The target is an outer membrane lipoprotein BamD-like domain-containing protein from a Gemmatimonadaceae bacterium.

Target sequence: MTRRSVVVGLSILIAGSLAGCAKPPAAEPPGPATATTFANALTAAEARAEAGDYVGADRILADFALKEKGTPEGQEVAFWRAMYMVDPNNKGASMAEAVRALDIYLATPGVKWSRAHAQVLRRTALSVQALRTQQPIRLAAGRDTVFVTREEEIAALRDQLAKANAELERIKKRLADPGR

Starting nanobody, numbered sequentially along the chain: QVQLQESGGGLVQAGGSLRLSCAASGHTSSIYTMGWFRQAPGKEREFVGAIKTKTGRTSYADSVKDRFTISRDNAKNTVYLEMNNLKPEDTAVYYCAASLLAFRLNLTPADVDYWGQGTQVTVSS

Predicted starting complex, target first:
């Protein structure tokens, strides 16, 4: 299991976070390789992505989100889909699409298990997009567009990366804690 | 579910123009790509063009590039196909298509999650 499986304690979240005491209905016919739960969907998508099949990974997550619309798990998969949008190994990756997907995730009402990750990923995607197009980025403290030299932009990106890594480590520690 | 409803088809002379519309309703926030396919009699359904619903990026088949334009009105969940300088070989049933896949702009039929019913476009010589 990758760090994503650590995120949710897989089967426990699915069993514990849905509408309380509901048990899954009687088992579906054989075919357990397809993702039928949140943890299984994430694991199956990761296997496809590791094999270089990002479209197949996204199909798994898209189908899960549709089947589980209105649940926290169905909503959370949007963050994981955005992770693949920024993945440099993904030919279909798009920083612009990732920012839009993360904006939607962050604006959706309800509990967000990956809120801090999404905020950091969104800022990172914007910085990468700005670097690729050499356009100014908006600084967190202001609404004005800031024009910077390439050297200043690289320094800002290094600082953003250091802050993102520190926040990621804090979140990984929190997600590994059974009490949170 | 998503429902797609095309309109705007009809008969036009070669060199003329038509504008097709596709209105999406239902769970439209899940759609990443909308586009158009066409099917001439006796031929397979072919990709015409598509637009990313969140960013507006477009792509077109080579056969229609520079003659056809896709645009969107996100407030109405509507995608348009403006067809200019129409040729008899553009005669086909035109289908609106929508995909949930985040990483496809040049759609194949297998990428499509929802189809419209189709609208006939006939270009006379």
């Amino acid at each position: 299991m990758t760090r994503r499986s650590v995120v949710v304690g897989l089967s426990i979240l699915i069993a514990g976070s849905l509408a309380g005491c509901a048990k899954p209905p009687a088992a579906e016919p054989p075919g357990p390789a397809t993702a039928t739960t949140f943890a299984n969907a994430l694991t199956a998508a990761e296997a496809r992505a590791e094999a270089g099949d990002y479209v197949g990974a996204d199909r798994i997550l898209a189908d899960f989100a549709l089947k589980e619309k209105g649940t926290p798990e169905g909503q959370e998969v949007a963050f994981w889909r955005a992770m693949y949008m920024v993945d440099p190994n993904n030919k279909g990756a798009s920083m612009a699409e990732a920012v839009r997907a993360l904006d939607i995730y962050l604006a959706t009402p309800g509990v967000k298990w990956s809120r801090a990750h999404a905020q950091v990923l969104r800022r990172t995607a914007l910085s990468v997009q700005a670097l690729r197009t050499q356009q100014p980025i908006r600084l967190a403290a202001g609404r004005d567009t800031v024009f910077v030299t390439r050297e200043e932009e690289i320094a800002a990106l290094r600082d953003q990366l250091a802050k993102a890594n520190a926040e990621l480590e804090r979140i990984k520690k929190r997600l590994a804690d059974p009490g949170r | 579910q998503v429902q797609l409803q095309e309109s705007g088809g009809g008969l036009v002379q070669a060199g003329g123009s038509l504008r097709l519309s596709c209105a999406a309703s239902g769970h439209t926030s899940s759609i990443y790509t909308m586009g158009w396919f066409r099917q001439a009699p006796g031929k397979e359904r072919e990709f015409v063009g598509a637009i990313k619903t969140k960013t507006g990026r477009t792509s077109y088949a080579d056969s229609v590039k520079d003659r056809f334009t896709i645009s969107r009105d996100n407030a109405k969940n509507t995608v348009y196909l403006e067809m200019n300088n129409l040729k008899p070989e553009d005669t086909a049933v035109y289908y609106c298509a929508a995909s949930l896949l985040a990483f496809r702009l040049n759609l194949t039929p297998a990428d499509v999650d929802y189809w419209g019913q189709g609208t006939q476009v006939t270009v006379s010589s």

All structures and binding outcomes here are computational predictions and have not been measured.

## Mutant 1

As a result of T28I, S30L and L101Y, much predicted affinity is lost. Binder Thr28 and Ser30 in CDR1 have no steady contacts, whereas Leu101 in CDR3 packs against the target's Val55, Asp58 and Arg59. Tyrosine may crowd that spot, but no reliable pose emerges to check. The starting nanobody remains the working design.

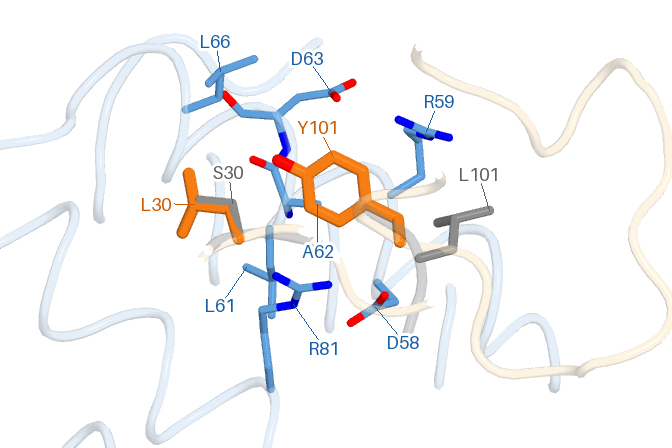
L101Y and S30L overlaid on the earlier pose near target Asp58, Arg59 and Arg81, with old side chains gray, new ones orange and target residues blue. The close-ups each come from a single predicted structure, whose polar contacts are dashed; the description keeps to bonds found in a majority of the models.

## Mutant 2

T33V (CDR1) and T53V (CDR2) leave the nanobody a much weaker predicted binder, with no credible pose. Neither threonine touches the target steadily, so contacts cannot explain this. Their hydroxyls, which valine lacks, may support the loops. Both threonines stay.

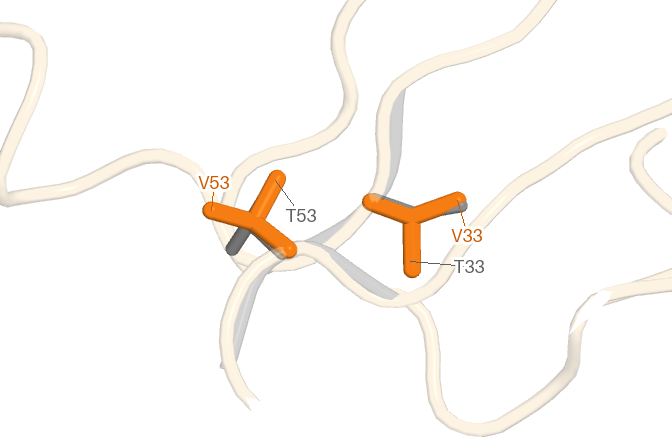
T33V and T53V overlaid on the earlier pose, with no target residue close enough to draw.

## Mutant 3

With S30L and D113E, predicted affinity worsens sharply. Binder Asp113 in CDR3 forms a salt bridge with target Arg59. Glutamate keeps the charge but reaches farther, perhaps fitting poorly, though the uncertain pose and paired mutations leave the cause open. Neither is kept.

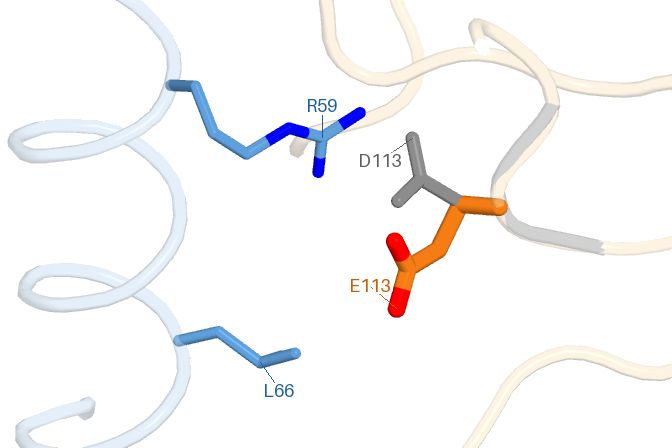
D113E overlaid on the earlier pose beside target Arg59 and Leu66.

## Mutant 4

S29D and L101Y greatly weaken predicted binding, and are discarded. Binder Ser29 has no steady contact to lose, and the mutant finds no dependable pose. Both mutants carrying Tyr101 fare badly, casting suspicion on its bulk without isolating it.

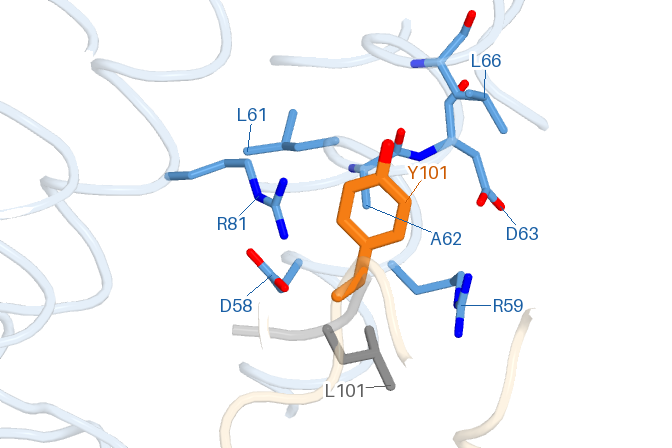
L101Y overlaid on the earlier pose near target Asp58, Arg59 and Ala62.

## Mutant 5

K54V and R104T bring a large gain in predicted affinity. In CDR2, Lys54 lies against target Arg100 and Ile104; valine instead packs on Ala96, Glu97 and Arg100. In CDR3, Thr104 retains the arginine's contact with target Val55. Shedding positive charge near target arginines plausibly helps, though the mutations share the credit.

Binder Lys52 also gains a salt bridge to target Glu97, while Thr55 loses its hydrogen bond there. This becomes the working design.

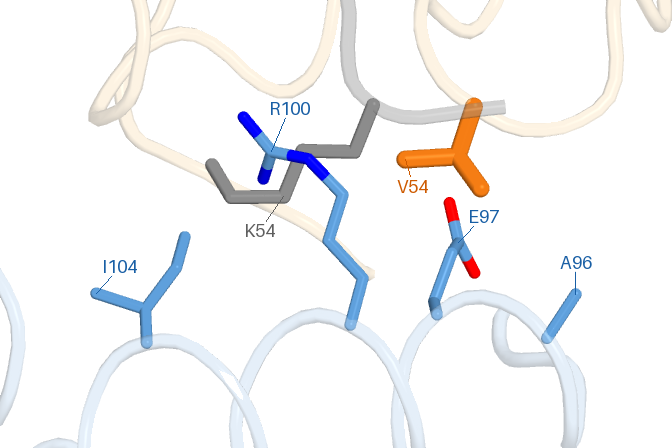
K54V beside target Ala96, Glu97, Arg100 and Ile104.

## Mutant 6

S29D and S30L make the nanobody a stronger predicted binder. Asp29 keeps the serine's newly acquired backbone hydrogen bond to target Arg100 and adds packing on Ile104, and its negative charge should suit the arginine. Leu30 only grazes target Ala65 and Arg81. Both mutations carry forward, despite appearing earlier in poor combinations.

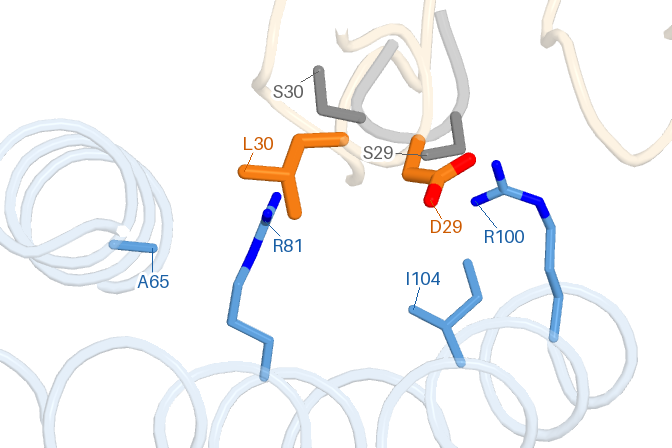
S29D and S30L with target Ala65, Arg81, Arg100 and Ile104.

## Mutant 7

For L30I and V54Y, predicted affinity drops steeply. Ile30 loses the leucine's faint contacts. Of the valine's three target partners, Tyr54 keeps only Arg100, and binder Asp29 lets go of Arg100 and Ile104. The ring may be too large to sit against this helix. The working design is unchanged.

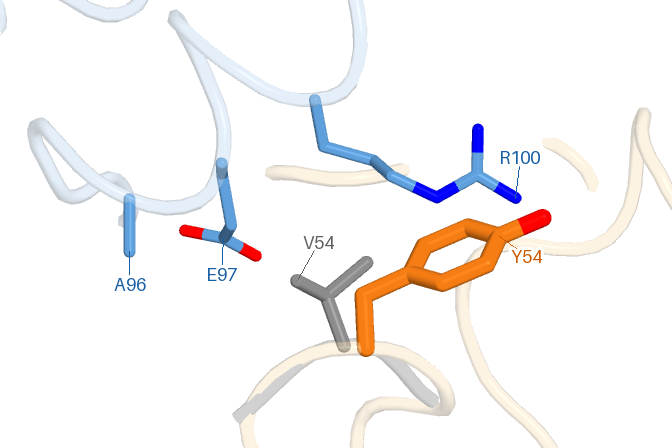
V54Y beside target Ala96, Glu97 and Arg100.

## Mutant 8

Y32I and K52F severely weaken predicted binding and leave no trustworthy pose. In the working design, Tyr32 packs against target Arg81, Met85 and Glu97, while Lys52 pairs with Glu97. Isoleucine offers less surface and phenylalanine no charge, so either could be responsible. Neither is adopted.

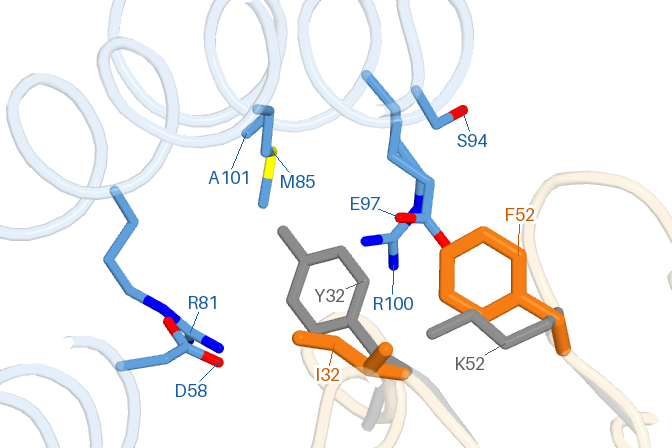
Y32I and K52F overlaid on the earlier pose near target Arg81, Met85 and Glu97.

## Mutant 9

As a result of T28I, L30I and D113Y, predicted affinity is gained. Ile28, like the threonine, just brushes target Arg100, and Ile30 has no steady contact. Asp113 bridges to target Arg59 but sits near the like-charged Asp63. Tyrosine replaces that likely repulsion with a hydrogen bond to Asp63 and packing on Asp63 and Leu66.

Arg59 finds new binder partners in Asp111 and the Ala110 backbone. D113Y is the likeliest contributor, though not tested alone. All three mutations join the working design.

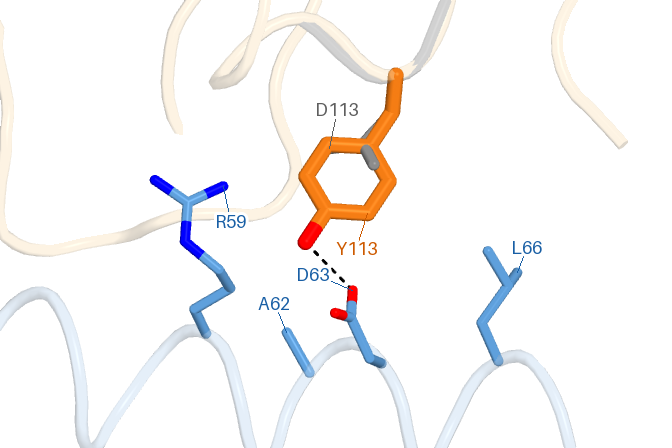
D113Y with target Arg59, Ala62, Asp63 and Leu66, the old binder overlaid on the new pose.

## Mutant 10

D29F and V54Y leave the nanobody a far weaker predicted binder. Asp29 by now holds target Arg100 through both a salt bridge and a backbone hydrogen bond, and packs on Ile104; phenylalanine merely skims Arg100. Tyr54 again loses the valine's contact with target Ala96. Both mutations are dropped.

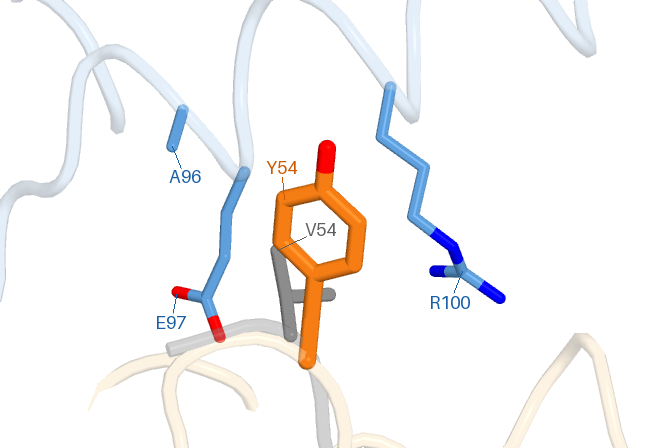
V54Y with target Ala96, Glu97 and Arg100.

## Mutant 11

With D29P and Y114K, predicted affinity worsens greatly. Proline, uncharged and conformationally rigid, keeps none of Asp29's contacts. In CDR3, Lys114 loses the tyrosine's light touch on target Leu66, and neighboring Tyr113 loses its hydrogen bond to target Asp63. With both loops disturbed, the cause is unclear. The working design stands.

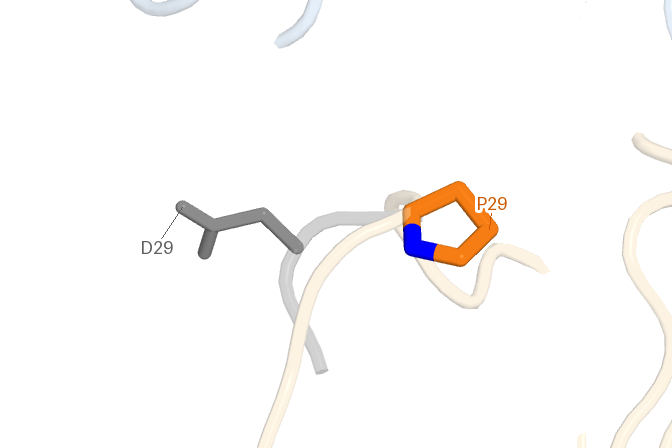
D29P, with the old binder overlaid on the new pose and no target residue close enough to draw.

## Mutant 12

Y32D and L100Q weaken predicted binding considerably, and the pose shifts. Tyr32 packs on target Met85 and Glu97, and Leu100 in CDR3 on Leu66. Both polar replacements contact target Ile104 instead, although Gln100 retains the backbone hydrogen bond to Arg81. Binder Asp29 and Lys52 lose their salt bridges, suggesting that the original packing helps align them. Neither mutation is kept.

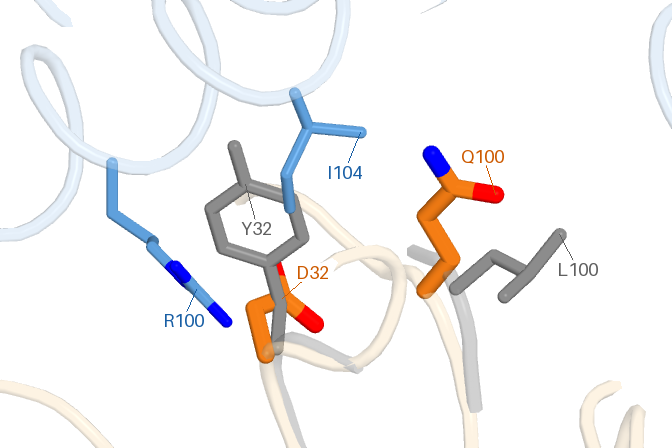
Y32D and L100Q near target Arg100 and Ile104, the old binder overlaid on the new pose.

## Mutant 13

L101F and A110S cost predicted affinity. Phe101 adds target Ala62 to the leucine's contact with Arg59, but Ser110 loses the alanine's backbone hydrogen bond to Arg59, and binder Tyr113 stops packing on Asp63. The ring may nudge CDR3 aside, so an extra contact need not help. The pair is set aside.

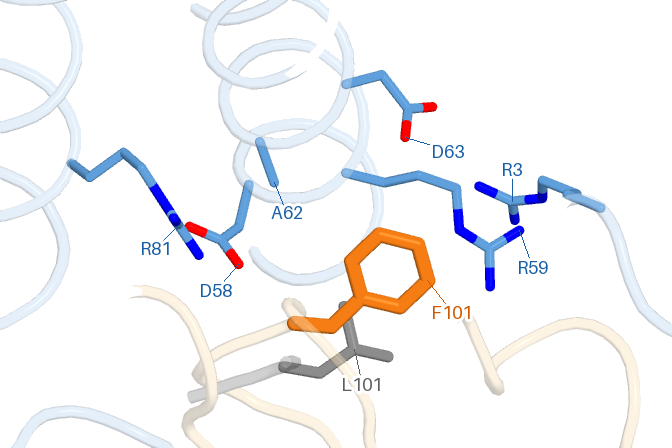
L101F near target Asp58, Arg59, Ala62 and Asp63.

## Mutant 14

F103Y and Y114R leave the nanobody a much weaker predicted binder. Phe103 in CDR3 nestles among target Tyr54, Asp58, Tyr84, Met85 and Gly92. Tyrosine gains Val55 and a hydrogen bond to the Arg81 backbone but loses Tyr84 and Gly92, perhaps repositioned by its hydroxyl.

Arg114 makes no steady contact, and binder Ala110 and Tyr113 lose their hydrogen bonds, as with Lys114. Neither mutation carries forward.

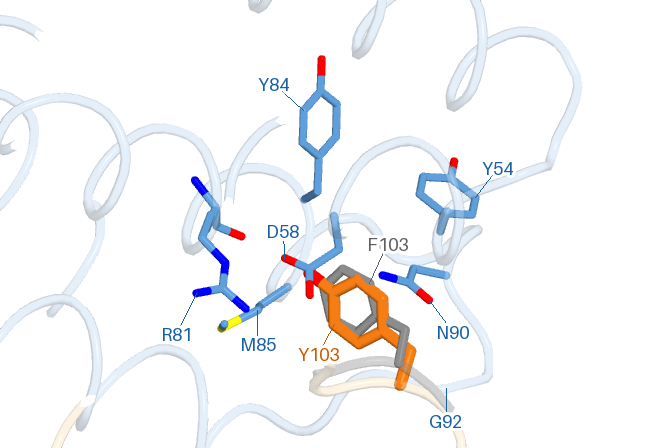
F103Y among target Tyr54, Asp58, Arg81, Tyr84 and Met85.

## Mutant 15

With A110S and Y114F, predicted affinity is roughly maintained. Ser110 preserves the backbone hydrogen bond to target Arg59, which points to L101F as the problem in mutant 13. Phe114 gives up the slight contact with target Leu66 at no evident cost. The working design stays.

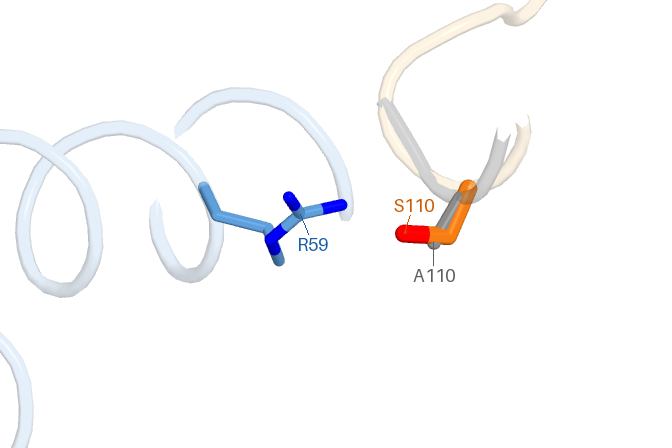
A110S beside target Arg59.

## What the predictions favor

The best design is mutant 9, predicted to bind far more strongly than the start. It carries T28I, S29D, S30I, K54V, R104T and D113Y.

Final sequence: QVQLQESGGGLVQAGGSLRLSCAASGHIDIIYTMGWFRQAPGKEREFVGAIKTVTGRTSYADSVKDRFTISRDNAKNTVYLEMNNLKPEDTAVYYCAASLLAFTLNLTPADVYYWGQGTQVTVSS

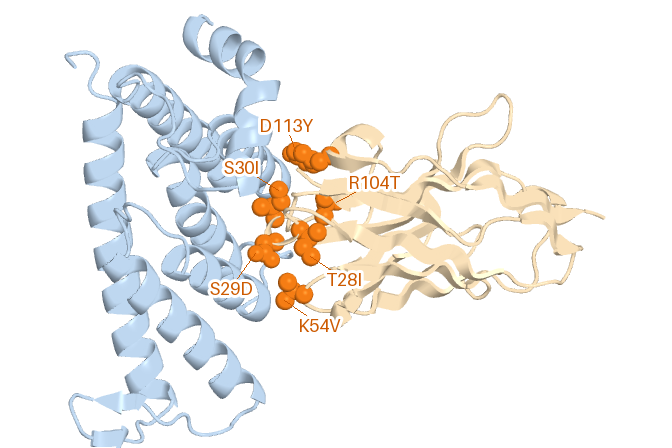
The final complex, with the target pale blue, the binder pale orange and side chains that differ from the start as orange spheres.

Against the target's Ala96–Ile104 helix, the predictions favor an acidic binder residue at 29 for Arg100, a positive one at 52 for Glu97, and a compact hydrophobic one at 54. Binder Tyr32 supplies a broad ring against Met85 and Glu97.

In CDR3, they favor leucines at 100 and 101 against target Leu66 and Arg59, phenylalanine at 103 in the largely hydrophobic pocket, and a small neutral residue at 104 against Val55. Binder Asp111 answers the charge of Arg59, while Tyr113 provides a hydrogen bond donor and packing surface for Asp63 and Leu66.

Although the evidence comes from combined mutations, the predictions argue against aromatic rings at binder positions 29, 52, 54 and 101, polar replacements for Tyr32, Leu100 or Phe103, positive charge at 114, and valines in place of Thr33 and Thr53.